Designing a nanobody against Yarrowia YALI0D11125p

The target is YALI0D11125p from Yarrowia: MSFPTTPRINSGLLGDFYGKTVRIIGKVESQDGEIVNLDANGPVKVKSDGSDYVVGHFYEVVGKVEGSDQIVGLTATDFGENINPEQVKKLVGYCQKFPSVFGEA

The starting nanobody, numbered sequentially along its chain, is: QVQLQESGGGLVQAGDSLRLSCTTSGSTFSKLNMGWFRQAPGEEREFGASIDAFGNTDYADSVKGRFTISRDNAKNTVYLQMNSLKAEDTAVYYCAAEDFGGYRGGGDEVYWGQGTQVTVSS

In silico complex, binder last:
């Protein structure tokens, strides 16, 4: 008894989720105006919602997929410069307890 | 922290329409995933409809085509338009919100209203 799941994906799956709301974890490589260049196992361009992004930090971005390498950002959570591998495993593992969400288009 | 207040429930006849409203406070409404759930007598609470911050909607098969969820960000309000009501739509209807800004993903960080009774009679 829950909301439909917001899938957590990486760069390689963007094309399968056009128009959908997704979660992406990645490292900010640069920001050029409103466009944030994120590395999420491949490049992702995030159109900022006005949030400040810190280059070198990892973020989870919730947004709408607008192309094979682009999302419109809704929110972003700053995880800092160093993501603990156990924290990443817990985050991904928790979401994988809700079937049919991750990587299986 | 999100606070939700439903309104618009009541007693109607089969075939009638009814519009529920839910006003939110305590968080940025425009970033919330909003939804309606319902609980019929003797049943578990079940998903009815949802609308995310981008306007993408989802519906349970039992209400698809008869119910329409919508949102008005200027009023911090989500609506459920219920058309062609049937006796089996009798339930307590709960407004729900999911904050996309949470650390975990979906399902575990759902905020609930108090519920509003909808009763459909012949």
């Amino acid at each position: 008894m829950s909301f439909p799941t917001t899938p957590r994906i990486n760069s390689g799956l963007l094309g399968d989720f056009y128009g959908k709301t997704v979660r992406i974890i990645g490292k900010v490589e640069s920001q050029d105006g409103e466009i944030v260049n994120l590395d999420a196992n491949g490049p992702v361009k995030v159109k900022s919602d006005g949030s400040d992004y810190v280059v070198g930090h990892f973020y989870e971005v919730v947004g709408k997929v607008e192309g094979s390498d682009q999302i419109v950002g809704l929110t972003a959570t700053d995880f800092g410069e160093n993501i603990n591998p156990e924290q990443v495993k817990k985050l991904v593992g928790y979401c994988q307890k809700f079937p049919s969400v991750f990587g299986e288009a | 922290q999100v606070q939700l207040q439903e309104s618009g429930g009541g007693l109607v006849q089969a075939g009638d329409s009814l519009r529920l409203s839910c006003t939110t406070s305590g968080s940025t409404f425009s970033k919330l995933n909003m939804g309606w759930f319902r609980q019929a007598p003797g049943e578990e609470r079940e998903f009815g409809a949802s609308i995310d911050a981008f306007g993408n909607t989802d519906y349970a098969d039992s209400v698809k085509g008869r119910f329409t969820i919508s949102r008005d960000n200027a009023k911090n309000t989500v609506y459920l338009q219920m058309n062609s009501l049937k006796a089996e739509d009798t339930a307590v209807y709960y407004c729900a919100a999911e904050d996309f800004g949470g650390y975990r993903g979906g399902g575990d960080e759902v905020y609930w209203g108090q519920g509003t009774q909808v009763t459909v009679s012949s």

All structures and binding effects here are computed from modelled interfaces, not measured.

1. Does E98W/Y103F/G105D increase binding, decrease it or leave it unchanged? Result: Predicted binding decreases sharply. In the starting binder, Glu98 rests against target Phe3, Tyr103 lies on target Phe79, and Gly105 grazes target Arg8 and Arg23. This CDR3 variant cannot be placed reliably, so its contacts cannot show which mutation is responsible.

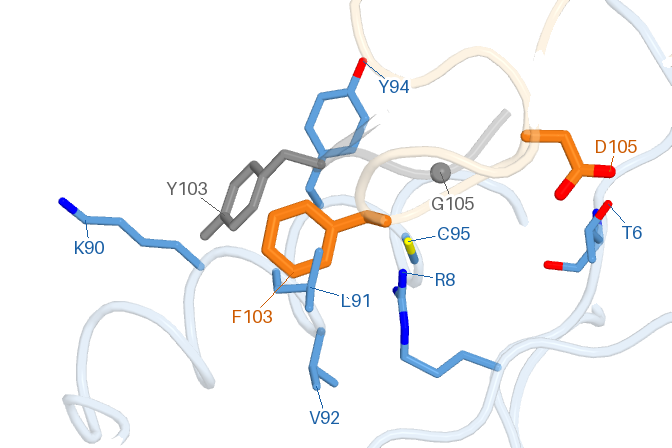
G105D/Y103F overlaid on the earlier pose near target Thr6, Arg8 and Tyr94, with old side chains gray, new ones orange and target residues blue. Here and below, any dashes link polar atoms that lie close in one sampled model; the discussion ignores those that don't recur across predictions.

2. If K31M/S50R were made, would binding suffer? Result: Yes, it is predicted to suffer badly. Binder Lys31 in CDR1 forms a salt bridge with target Asp49 and touches target Leu74, while Ser50 in CDR2 meets target Phe3. No dependable pose emerges for the variant. Methionine cannot keep the charge pair, and arginine may be too large for the serine's place.

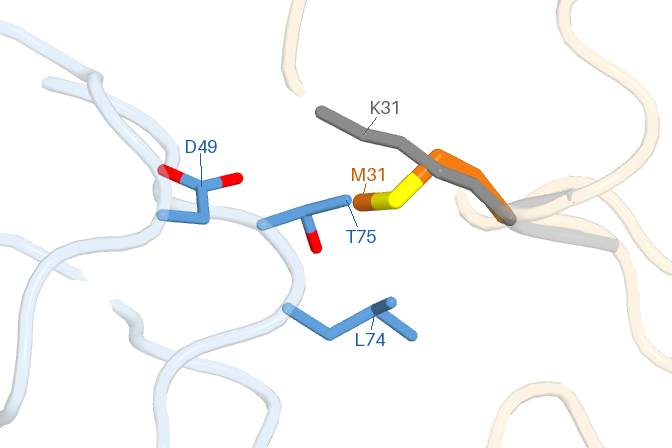
K31M overlaid on the earlier pose, with target Asp49, Leu74 and Thr75.

3. Would D58E/Y103R be worth keeping? Result: Yes, predicted binding improves, and this variant becomes the current lead. Binder Glu58 in CDR2 sits against target Pro4, as the shorter aspartate does. Binder Arg103 gives up the tyrosine's contact with target Phe79 and finds no stable partner. These contacts do not explain the gain.

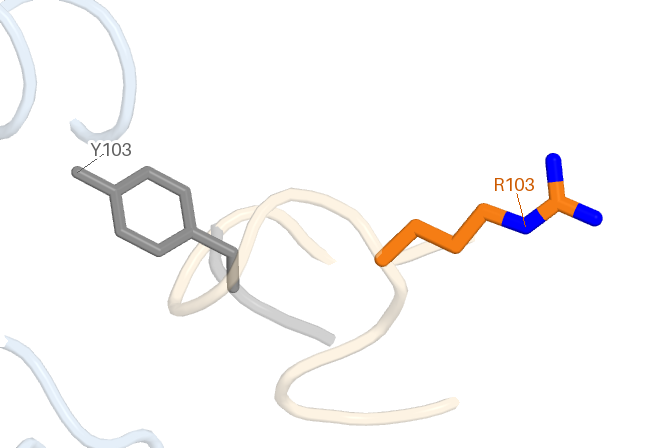
Y103R, with the earlier binder overlaid on the variant's pose and no target residue near enough to draw.

4. Is binding increased, decreased or unchanged by N33R/G102R/G107E? Result: It is predicted to increase, making this the current lead. In CDR1, Arg33 keeps the contact with target Phe3 and adds a hydrogen bond to the backbone of target Pro4. Binder Arg102 and Glu107 have no lasting contacts. The pose shifts, giving binder Arg103 a salt bridge to target Glu60, though near the like charges of target Arg8 and Arg23. Either new bond may help, but no mutation is tested alone.

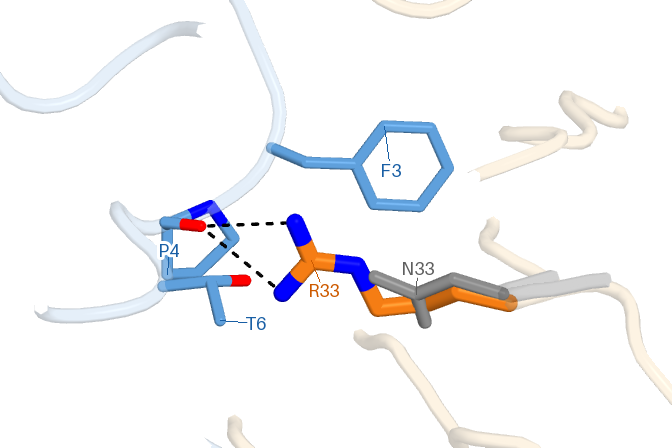
N33R with target Phe3, Pro4 and Thr6.

5. Would binding suffer with M34Y/F54W? Result: Yes, the predicted loss is large. Binder position 34 only brushes target Phe3, before and after. In CDR2, Phe54 covers target Gly63, Lys64, Val72 and Leu74, and tryptophan merely trades Val72 for Thr21. Such similar contacts leave the loss unexplained, although either bulkier residue might strain its loop.

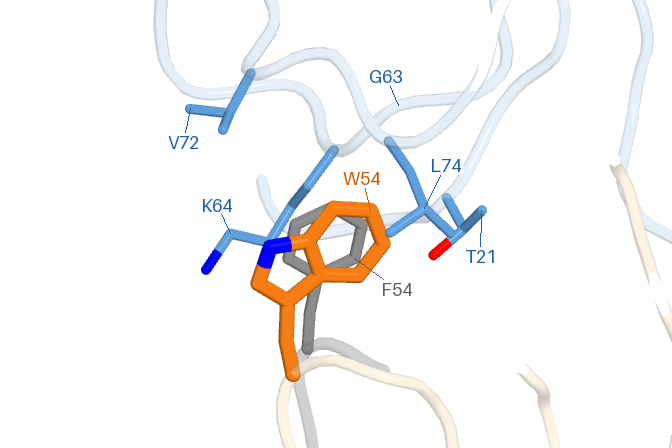
F54W with target Thr21, Gly63, Lys64, Val72 and Leu74.

6. If F54R/N56S/R103Y were adopted, would it be worth keeping? Result: No, predicted binding declines steeply. The mutations remove the binder's Phe54 ring, the Asn56 amide that bonds to the backbone of target Gly19, and the Arg103 charge paired with target Glu60. The variant's position is uncertain, but arginine may be a poor substitute for a ring lying on target Val72 and Leu74.

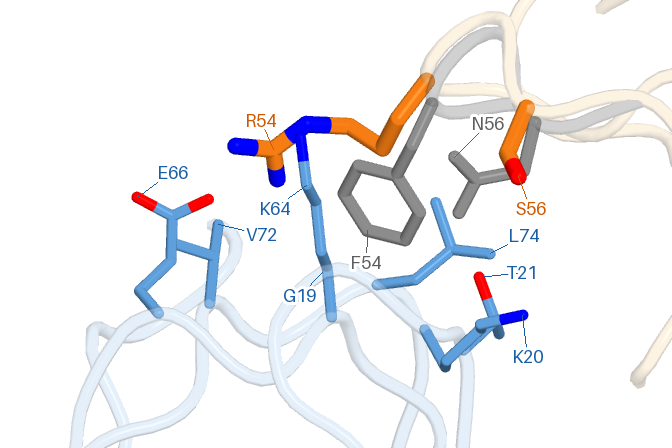
F54R/N56S overlaid on the earlier pose, with target Gly19, Thr21, Lys64 and Leu74.

7. Does binding rise, fall or hold with E98Y/G106A? Result: It is predicted to fall a long way. Binder Tyr98 stays on target Phe3 and adds a hydrogen bond to target Arg23, while binder Ala106 skims target Lys90. Binder Arg33 and Phe100 also gain packing against target Pro4 and Thr6, respectively. The added contacts do not account for the decline; losing a negative charge or a flexible glycine might.

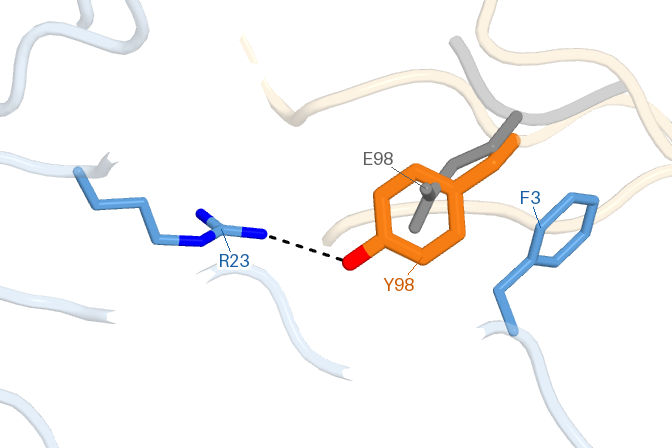
E98Y with target Phe3 and Arg23.

8. If R33P/F100P/R103Y were made, would binding suffer? Result: Yes, modelled binding suffers severely. In the current lead, Arg33 bonds to the backbone of target Pro4, Phe100 lies across target Arg23, Val62 and Leu74, and Arg103 pairs with target Glu60. The variant has no trustworthy placement. Proline cannot donate the arginine's hydrogen bond and may distort CDR1, though the three effects are not separated here.

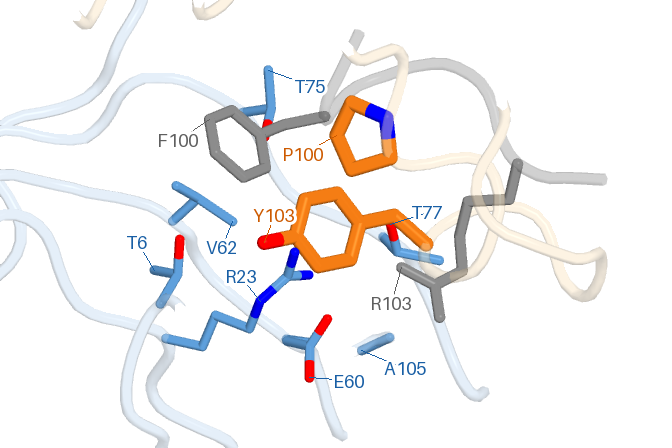
R103Y/F100P overlaid on the earlier pose, with target Arg23, Glu60, Val62 and Thr77.

9. Is K31M/F54Q/A96F/R103M worth adopting? Result: No, predicted binding is far weaker. The binder loses the charges that pair with target Asp49 and Glu60, along with its Phe54 ring. Its small Ala96, next to target Phe3, becomes a bulky residue that could crowd that spot. Without a reliable pose, any of these could be the cause.

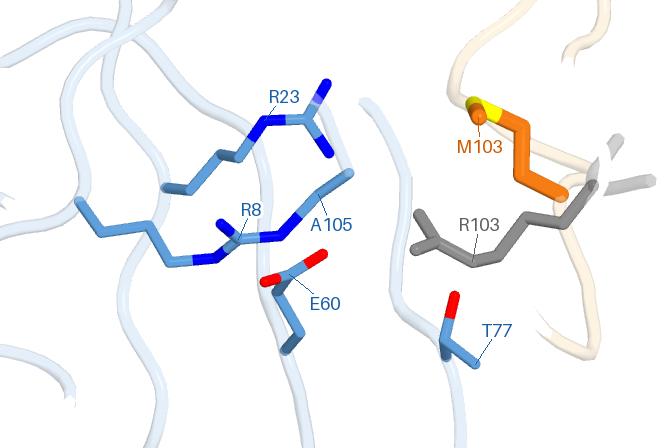
R103M overlaid on the earlier pose, with target Arg8, Arg23 and Glu60.

10. Does F54E/E58I/G106L raise binding, lower it or leave it alone? Result: It greatly lowers predicted binding. In the current lead, Phe54 covers the patch around target Leu74, Glu58 touches target Pro4, and Gly106 has no regular partner. The variant's contacts cannot be established, but burying a carboxylate against target valine and leucine is one plausible cost.

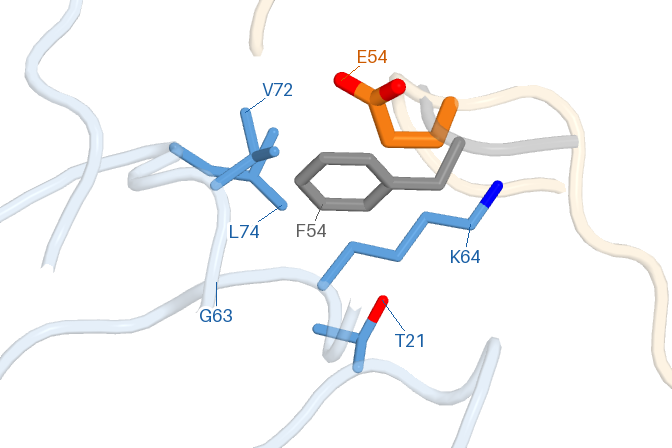
F54E with target Thr21, Gly63, Lys64, Val72 and Leu74.

11. Would T28S/F100P/R103Y/E109A hurt binding? Result: No, predicted binding improves, and this variant becomes the current lead. The binder's restored Tyr103 hydrogen bonds to target Glu60 and lies against target Thr77 and Phe79, probably also relieving repulsion from target Arg8 and Arg23. Binder Pro100 retains only target Val62, but the neighboring Gly101 gains a backbone hydrogen bond to target Thr77, and binder Phe54 regains target Thr21. Binder positions 28 and 109 make no consistent contact before or after. Variant 8 shares F100P/R103Y, which points to R33P as its problem, although T28S/E109A also differs between the two.

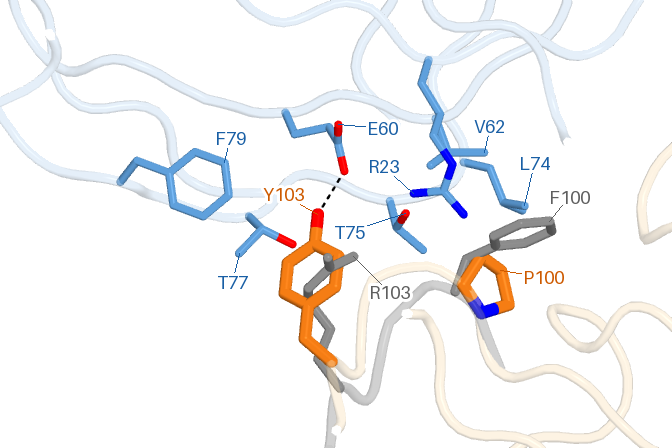
R103Y/F100P with target Arg23, Glu60, Val62, Thr77 and Phe79.

12. Would F54R/N56S/E58D/D108S be worth keeping? Result: No, binding is predicted to drop heavily. All four binder positions hold contacts in the current lead: Phe54 around target Leu74, Asn56 with target Gly19, Glu58 with target Pro4, and Asp108 in a salt bridge with target Arg23. Like variant 6, this one cannot be placed with confidence, casting suspicion on the shared F54R/N56S without isolating it.

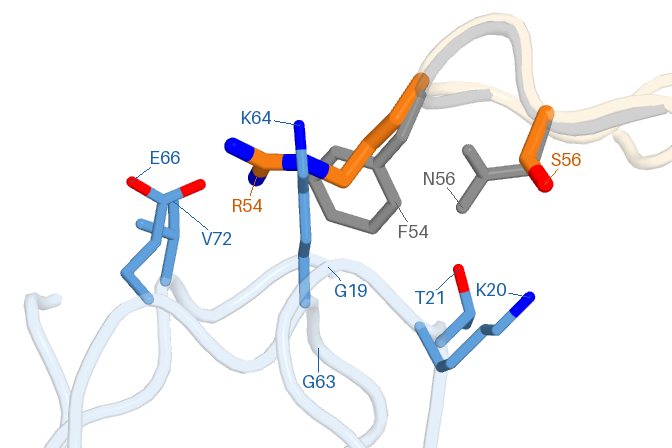
F54R/N56S overlaid on the earlier pose, with target Gly19, Thr21, Gly63 and Lys64.

13. Is binding increased, decreased or unchanged by A53L/G101Q? Result: Computed binding is greatly decreased. Binder Leu53 touches target Leu74, as alanine does. Binder Gln101 meets target Thr75 but lacks the glycine's backbone bond to target Thr77. Binder Lys31 and Pro100 also lose their packing against target Leu74 and Val62, respectively, suggesting that the added bulk disturbs a close fit.

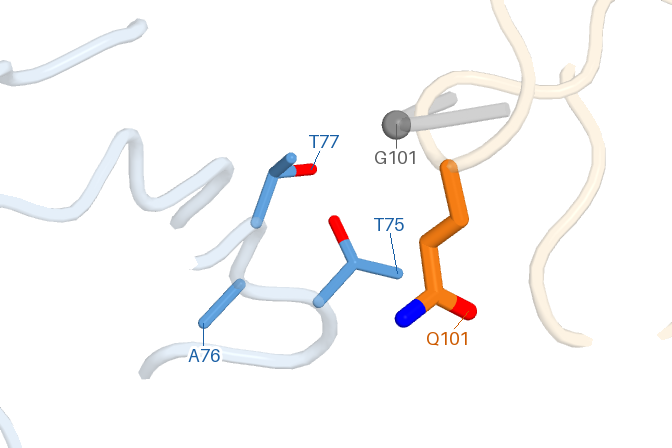
G101Q with target Thr75, Ala76 and Thr77.

14. If G55D/E107Q were made, would binding suffer? Result: No, it is predicted to hold about steady. Neither binder position engages the target consistently before or after, which may be why the charge changes are tolerated. The mutations are not carried forward.

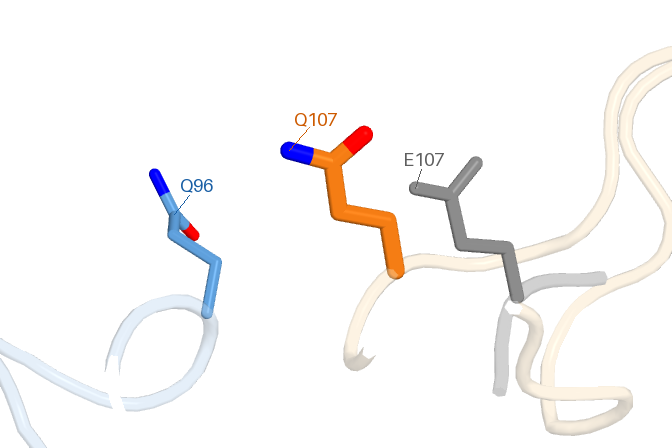
E107Q with target Gln96.

15. Is R33M/N56S/G101Q/Y103H worth adopting? Result: No, predicted binding declines sharply. Binder Met33 keeps target Phe3, and binder His103 keeps target Thr77 and Phe79. However, the hydrogen bonds to target Pro4, Gly19 and Glu60 disappear, as does the salt bridge from binder Asp108 to target Arg23. Binder Gln101 bonds to target Thr75, Ala76 and Thr77, and binder Pro100 gains contacts with target Arg23, Leu74 and Thr75. These local gains apparently cannot offset polar bonds lost across the interface.

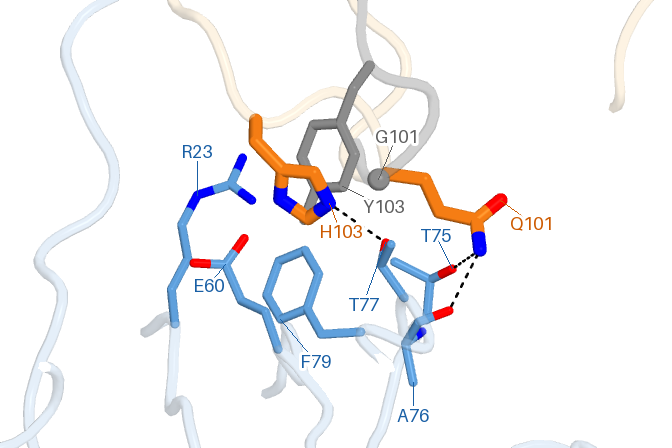
Y103H/G101Q, with the earlier binder overlaid on the variant's pose, near target Glu60, Thr75, Thr77 and Phe79.

16. Does binding rise, fall or hold with F54M/N56Y/E58W/E98D? Result: It falls steeply in the prediction. The current lead's Phe54, Asn56, Glu58 and Glu98 meet target Leu74, Gly19, Pro4 and Phe3, respectively, and the variant yields no convincing pose. Methionine is nonpolar but lacks a flat ring, and two new aromatics may overcrowd CDR2.

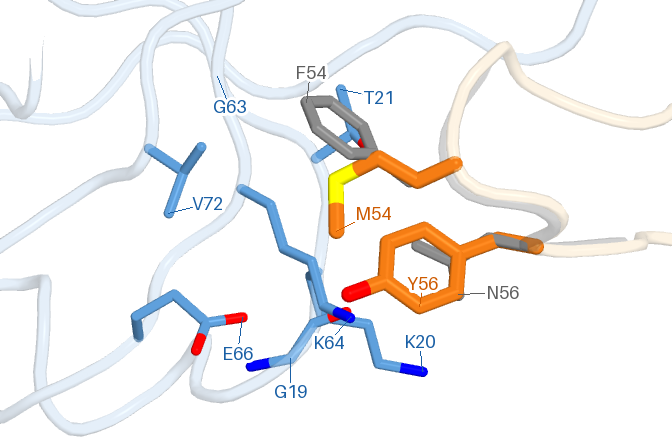
F54M/N56Y overlaid on the earlier pose, with target Gly19, Thr21, Gly63 and Lys64.

17. Would binding suffer with G35M/F54R/N56E/D108A? Result: Yes, a large loss is predicted. Binder Gly35 lies just within reach of target Phe3, where methionine may not fit. The binder also gives up its Phe54 ring, the amide that bonds to target Gly19 and the charge paired with target Arg23. The resulting pose is too uncertain to distinguish these causes.

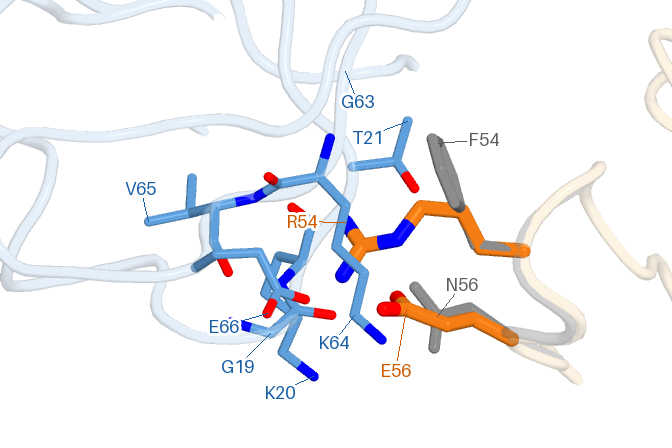
F54R/N56E overlaid on the earlier pose, with target Gly19, Lys20, Thr21 and Lys64.

The best design overall is variant 11, which carries T28S/N33R/D58E/F100P/G102R/G107E/E109A relative to the start. Its interface is modelled with confidence, and it is predicted to bind far better than the starting nanobody.

Its sequence is: QVQLQESGGGLVQAGDSLRLSCTTSGSSFSKLRMGWFRQAPGEEREFGASIDAFGNTEYADSVKGRFTISRDNAKNTVYLQMNSLKAEDTAVYYCAAEDPGRYRGGEDAVYWGQGTQVTVSS

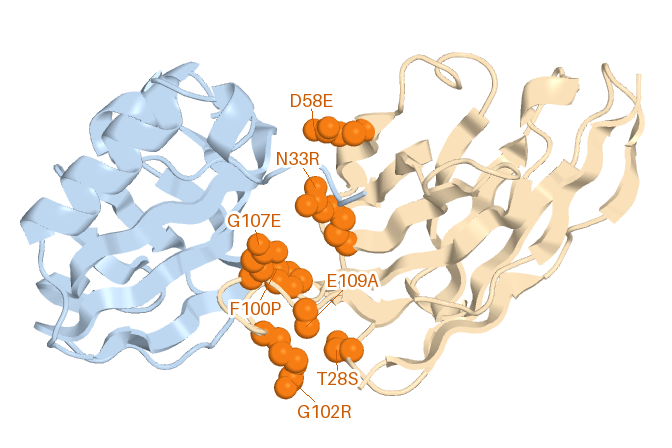
The final complex, with the target pale blue, the binder pale orange and side chains that differ from the start as orange spheres.

The predictions favor a binder that wraps the target's N-terminus. Binder Arg33, Phe37, Ser50, Ala96, Glu98 and Val110 surround target Phe3, while binder Phe47 and Glu58 meet target Pro4. Position 33 appears to suit a long hydrogen-bond donor, and positions 35, 50 and 96 seem best kept small.

On the target's strands, the favored binder covers the patch around target Leu74 with a small Ala53 and an aromatic Phe54. Every variant replacing that phenylalanine is predicted to bind far worse, though none changes it alone. Polar partners flank the patch: binder Lys31 for target Asp49, binder Asp52 for target Thr21, and binder Asn56 for target Gly19. In CDR3, the favored combination sets a compact Pro100 on target Val62, the Gly101 backbone at target Thr77, a neutral Tyr103 against target Glu60 and Phe79, and an acidic Asp108 at target Arg23.

The predictions argue against adding bulk where the fit is already close, replacing the binder's Phe54 ring with a charge, or trading away established polar bonds simply to gain more contacts.